The target is a mobile element-associated protein from Staphylococcus, possibly just one domain of it, with this sequence: MSVIQLENDTQVSVVWYGNEKSTSFKNFSQPKWSELISRLSIPQNNINKYARGTAVYGDLSNGVDDKGNEYRKYRNNDNVLYRDVLVLDYDDEDDLNMLHKSIKSELEGFAWFWHTTFRHTNESPRIRLYVPLSERISANEYRAYVRTLAQKIACKIDEGSYQPSRAMALPVRKSNESPFEFHFNDAAILDKSTLKEWAKLFNITIQTTSKPKFEKRDSSHWGR

The starting design is a 64-residue minibinder: MIKIKVEYDPETRTATLRYYARNKNGEPLSEEERQELGVRLLMLIKELQDKYGDVKYFETDEIE

It is built from a helix and several strands, and the modelling cannot place it on the target with any certainty. Every structure and every shift in binding described here is computed, and none is measured. Each round alters the current lead, meaning the best design so far, and all changes are to the binder.

Is L42Y/D54Q an upgrade? No, it is a predicted downgrade. A helix leucine becomes a larger aromatic residue, and an aspartate in the third strand loses its charge. Neither design settles into a reliable position, so there are no contacts to explain the decline. The starting design remains the current lead.

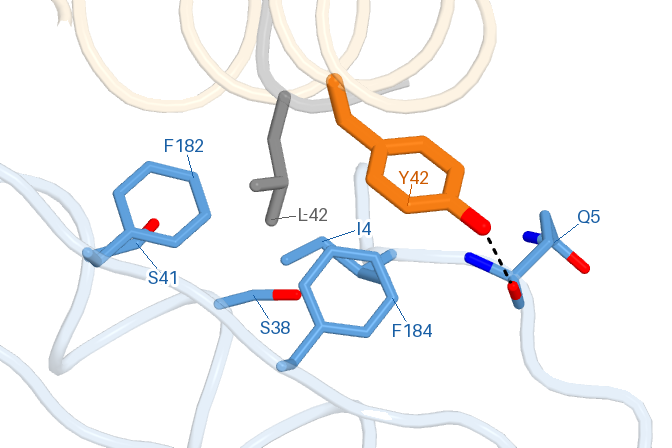
L42Y near target I4, F182 and F184, with the old side chain in gray, the new one in orange and target residues in blue. In every panel, a dashed line is a polar contact in that particular model; the description keeps to bonds found in a majority of the models.

Would Y57L/E59Q help or hurt the interaction with the target? It is predicted to help greatly, and it becomes the current lead. The binder now has a well-defined position, with its third strand paired to a target strand. L57 forms a backbone hydrogen bond with target F182 and rests against that residue. Q59 bonds backbone to backbone with target F180 and lies against target P43 and R173. A smaller, flexible side chain at 57 may let the strands close up, but the changes arrive together and neither can claim the gain alone.

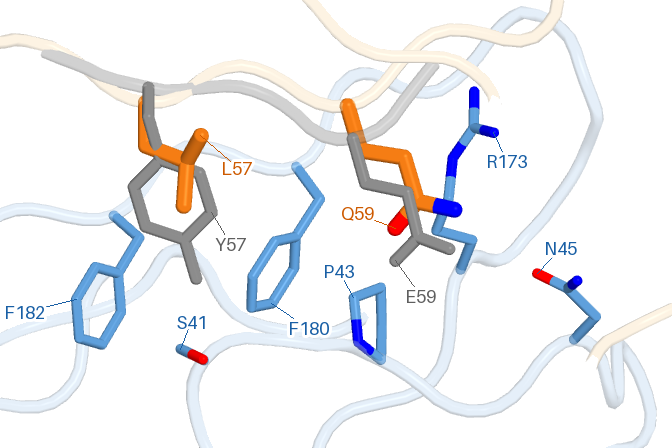
Y57L/E59Q near target P43, R173, F180 and F182, with the old binder laid onto the new pose.

Does Y19Q/D54E compromise recognition of the target? Yes, severely in the prediction. In the current lead, Y19 in the second strand leans on target I42, while D54 makes a hydrogen bond to target H100 and a salt bridge with target K104. The variant can no longer be placed reliably. Glutamine offers less nonpolar surface than tyrosine, and glutamate holds the same charge farther out than aspartate, so either change could be responsible.

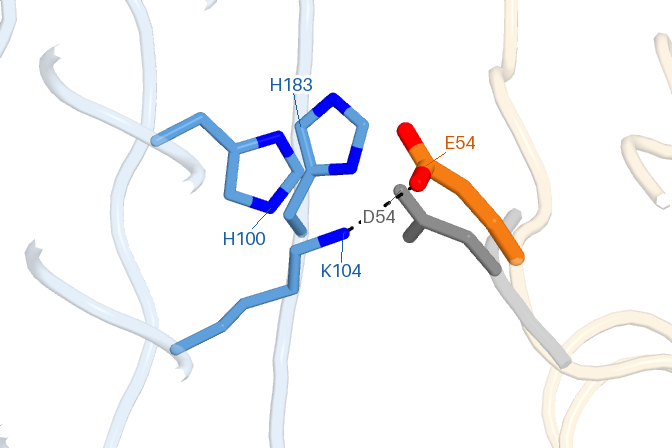
D54E beside target H100, K104 and H183.

Should L57V be considered a gain-of-binding variant? No, it loses a great deal of predicted binding. Valine still touches target F182, but the backbone hydrogen bond disappears. Binder K46 also loses its hold on target I4 and F184, and a little new contact elsewhere does not compensate. Although valine generally suits strands, it is shorter than leucine and branches next to the backbone, which may spoil this particular fit.

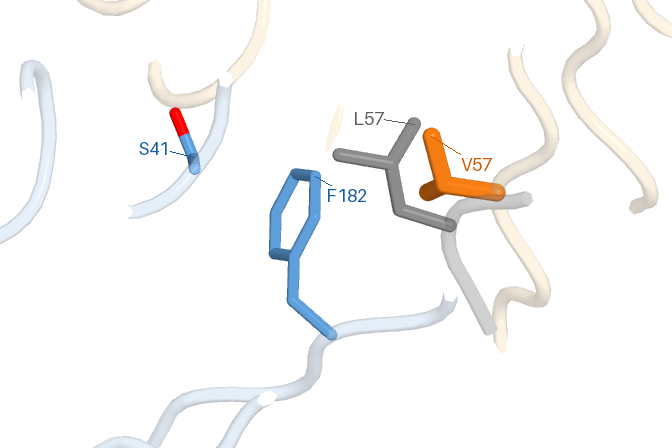
L57V beside target S41 and F182.

Is binding lost with Q35M? Yes, predicted binding declines. From the binder's helix, Q35 hydrogen bonds to the backbone of target E35 and R39. Methionine lies against the same stretch of target helix but has no amide with which to make those bonds. The likely lesson is that covering this surface is worth less than satisfying its backbone groups.

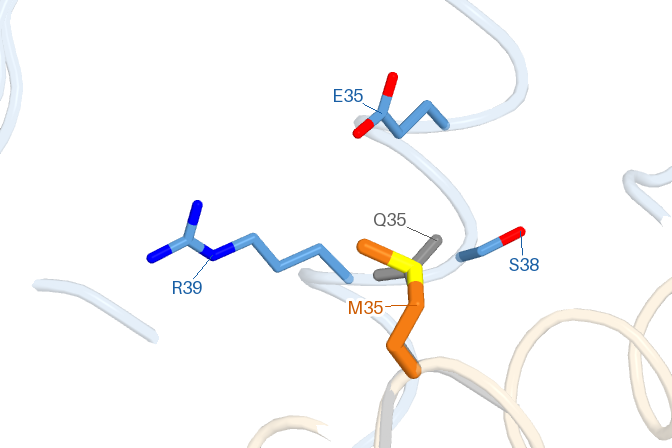
Q35M beside target E35, S38 and R39.

Between E31I and the current lead, which is expected to bind more strongly? The current lead, by a wide margin. E31, early in the binder's helix, forms a salt bridge with target R39. Isoleucine cannot, and touches target Q44 instead. Binder R34 ends up near the like charge of target R173, and binder Y19 leaves target I42. The charge pair probably helps set the position of this end of the helix.

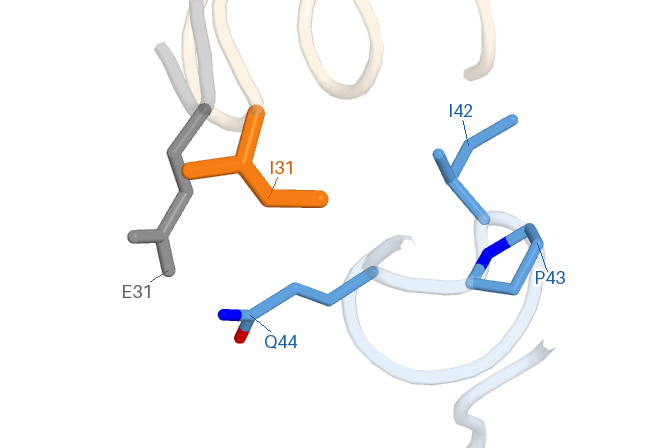
E31I near target I42, P43 and Q44, with the old binder laid onto the new pose.

Is L57F/Q59Y an upgrade? No, the prediction is a steep downgrade. Y59 keeps the backbone bond to target F180 and adds some side-chain contact there. F57, however, only grazes the target strand and loses the backbone bond to target F182. Neither change is isolated, but that loss echoes L57V, suggesting that position 57 needs leucine's shape as well as its nonpolar character.

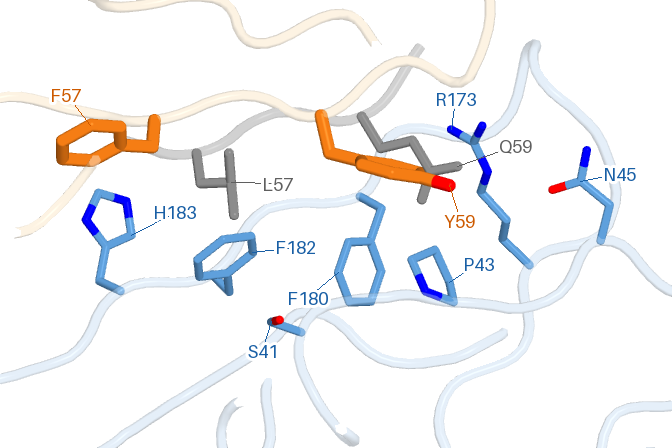
L57F/Q59Y near target P43, R173, F180 and F182.

Would L29M help or hurt the interaction? It is predicted to hurt. This binder loop position has no lasting contact with the target as either leucine or methionine. Elsewhere, neighboring P28 leaves target N45, and binder Q35 and K46 each lose a hydrogen bond to the target backbone. The effect seems indirect, and the contacts do not reveal how it arises.

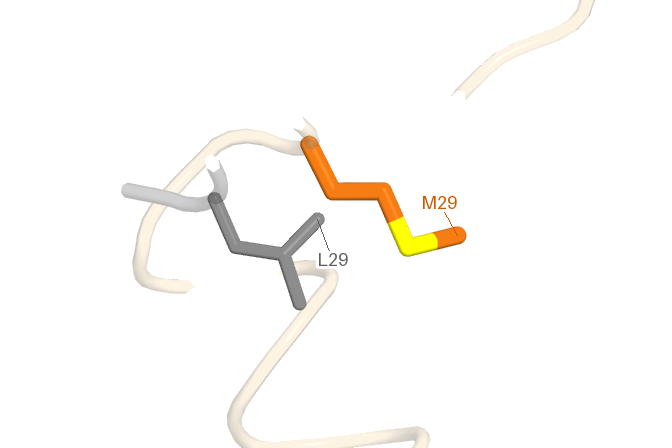
L29M, with no target residue close enough to be drawn.

Does L37I/K46R compromise recognition of the target? Yes, modelled recognition suffers badly. Both changes are in the helix and look conservative. Yet L37 touches target I42, and isoleucine gives up that contact. R46 keeps lysine's salt bridge with target D186 and its hydrogen bond to the backbone of target Q5, but no longer lies against target I4 and F184. Both positions lose nonpolar contact, and either or both may account for the drop.

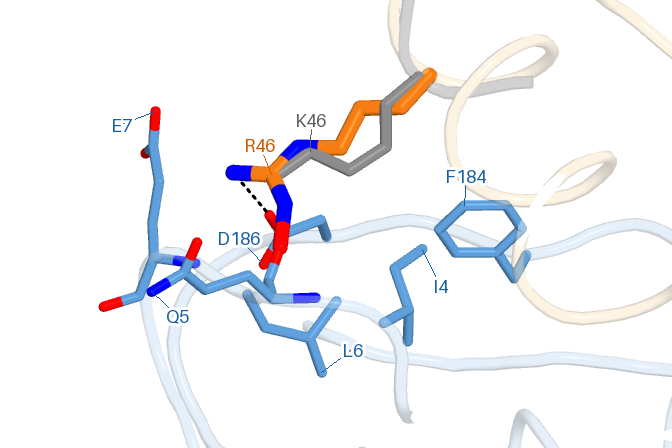
K46R near target I4, Q5, F184 and D186.

Should F58S be considered a gain-of-binding variant? Yes, it gains predicted binding and becomes the current lead. In the third strand, F58 rests on target P179 and E181, whereas serine hardly reaches the target. Its neighbors benefit: binder K56 gains a salt bridge with target E181, and binder Q59 a hydrogen bond to target N45, although binder Q35 and V55 each give up a hydrogen bond. Removing the ring plausibly frees the acidic target residue to pair with lysine.

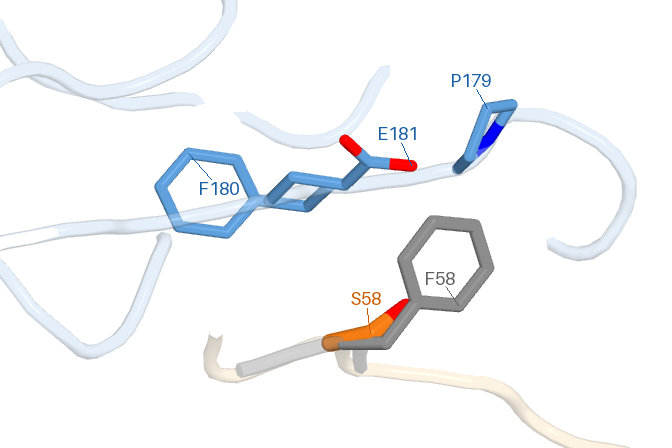
F58S beside target P179, F180 and E181.

Is binding lost with P28Q/L42K? Yes, predicted binding falls sharply. In the loop, Q28 keeps proline's contact with target N45 and adds a hydrogen bond to its backbone. In the helix, though, L42 sits among target I4, I37, S41, F182 and F184, and lysine retains only I4 and F184. Putting a charge into this largely hydrophobic patch is the likelier culprit, although losing proline's rigidity could also matter.

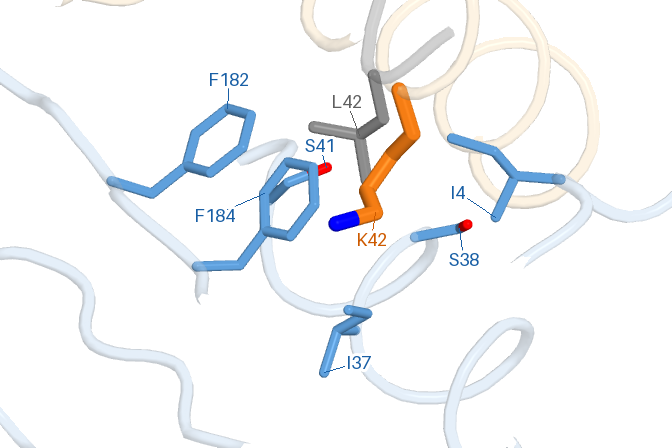
L42K near target I4, I37, S41, F182 and F184.

Which should bind more strongly, E36M/D61S or the current lead? The current lead is predicted to be far stronger. E36 in the helix only brushes target S2, and methionine finds no stable partner. D61, in the loop after the third strand, makes a salt bridge with target R173 and a hydrogen bond to target N176. Serine still touches N176 but loses both polar links, and the salt bridge between binder E31 and target R39 goes too. Losing the aspartate is a plausible cause, but it is not tested alone.

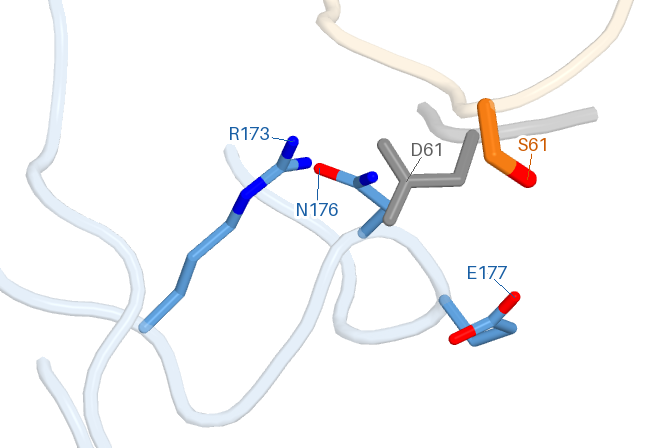
D61S beside target R173, N176 and E177.

Is K46R/V55Y an upgrade? No, it is a major predicted downgrade, and the binder's placement becomes uncertain. In the current lead, K46 combines nonpolar contact with target I4 and F184 with polar bonds to target Q5 and D186, while V55 just grazes target H183. A bulky tyrosine might crowd the paired strands. Arginine at 46 has now appeared in two poor variants, which casts suspicion on it, but each includes another change.

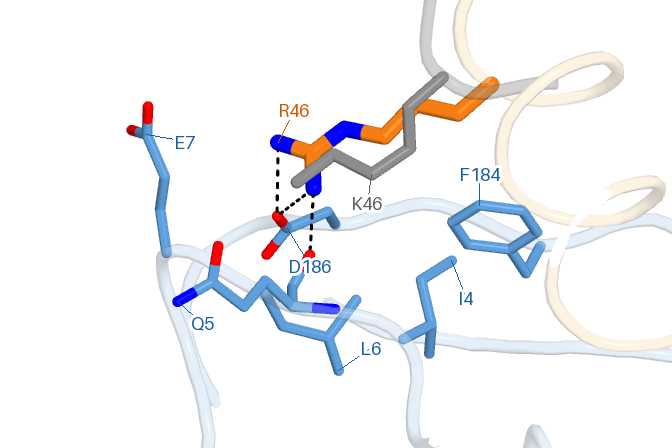
K46R beside target I4, Q5, F184 and D186.

Would R22N/L41Y help or hurt the interaction? It is expected to hurt considerably. R22 in the second strand loses its faint contact with target N176, while Y41 in the helix meets target I42 more fully than leucine does. Farther along, binder K46, Q49 and D54 lose hydrogen bonds to target Q5, F184 and H100, respectively. The larger ring may displace the helix, though the two changes cannot be separated.

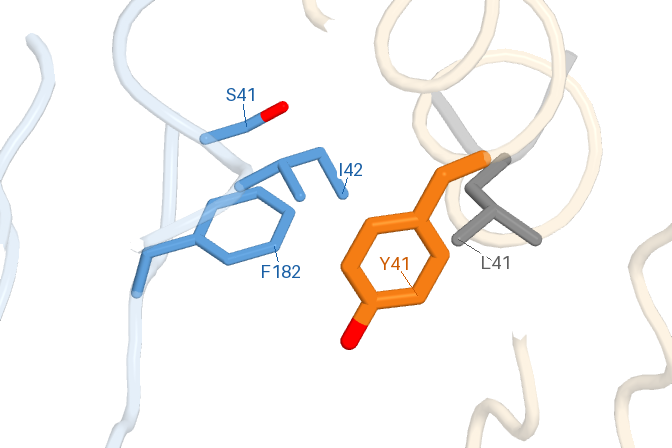
L41Y beside target S41, I42 and F182.

Does T14I/M43N compromise recognition of the target? No, predicted recognition improves, and this becomes the current lead. T14 in the second strand only skims target H183, whereas isoleucine settles against target K101, and nearby binder T12 gains a backbone hydrogen bond to that lysine. In the helix, N43 meets target I4, which methionine scarcely touches. Isoleucine may suit the nonpolar stem of the lysine, but the credit belongs to the pair.

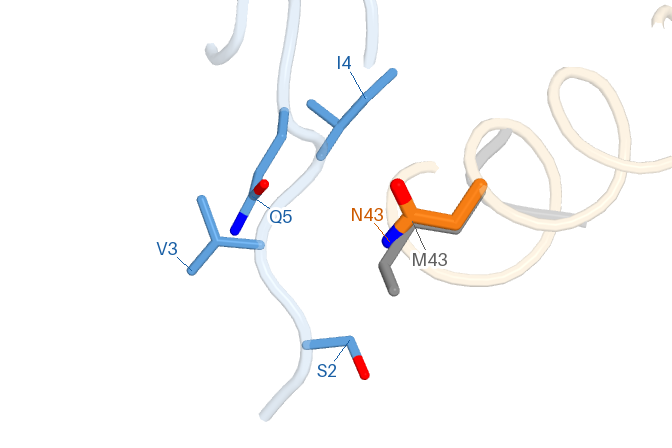
M43N beside target S2, V3, I4 and Q5.

Should D50K be considered a gain-of-binding variant? No, predicted binding is essentially neutral. Neither aspartate nor lysine at this helix position holds a contact with the target, which probably explains why reversing the charge matters so little. The current lead stays.

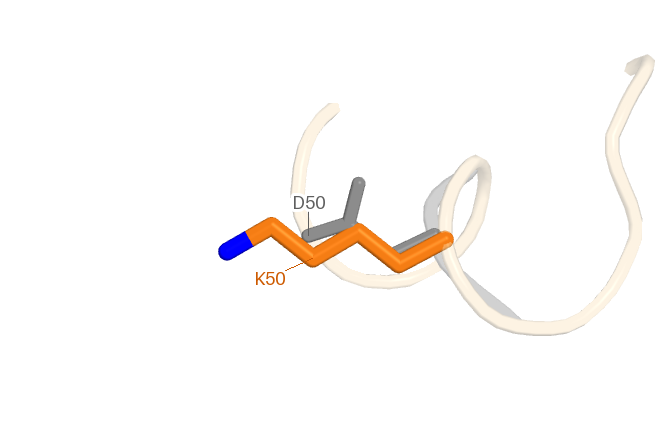
D50K, with no target residue near enough to be drawn.

The best design overall carries T14I/M43N/Y57L/F58S/E59Q. It has a confidently modelled interface and is predicted to bind far better than the start. Its sequence is: MIKIKVEYDPETRIATLRYYARNKNGEPLSEEERQELGVRLLNLIKELQDKYGDVKLSQTDEIE

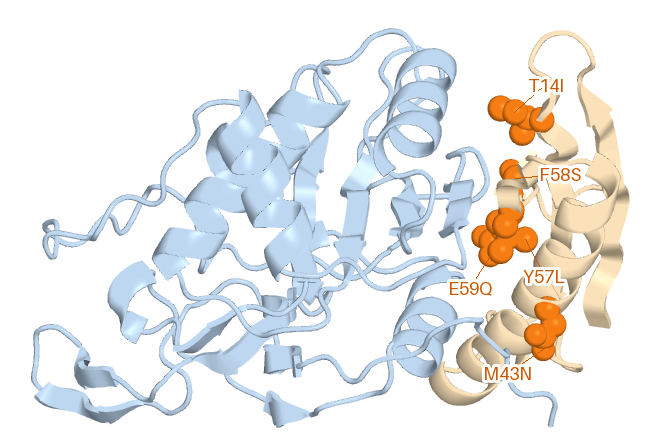
The final complex, with the target in pale blue, the binder in pale orange and the side chains that differ from the start as orange spheres.

The predictions favor a binder that pairs a strand with target F180 to F182 and lays a helix over the neighboring hydrophobic patch. On that strand they favor leucine at binder position 57, a small serine at 58, and glutamine at 59 to reach target N45 and R173. On the helix, L42 covers the patch around target I4, F182 and F184, and K46 bridges from that patch to target D186.

Around this core, the favored binder side chains are an acid at 31 for target R39, an amide at 35 for the target backbone, and aspartate at 54 for target H100 and K104. With evidence only from paired changes, the predictions also support keeping Y19 and L37 against target I42, D61 near target N176, and I14 together with N43, while position 50 tolerates either charge. They argue against valine at 57, methionine at 29, and nonpolar replacements at 31 or 35. Less certainly, they discourage an aromatic ring at 57, a charge at 42, arginine at 46, and extra bulk that gains a local contact while hydrogen bonds are lost elsewhere.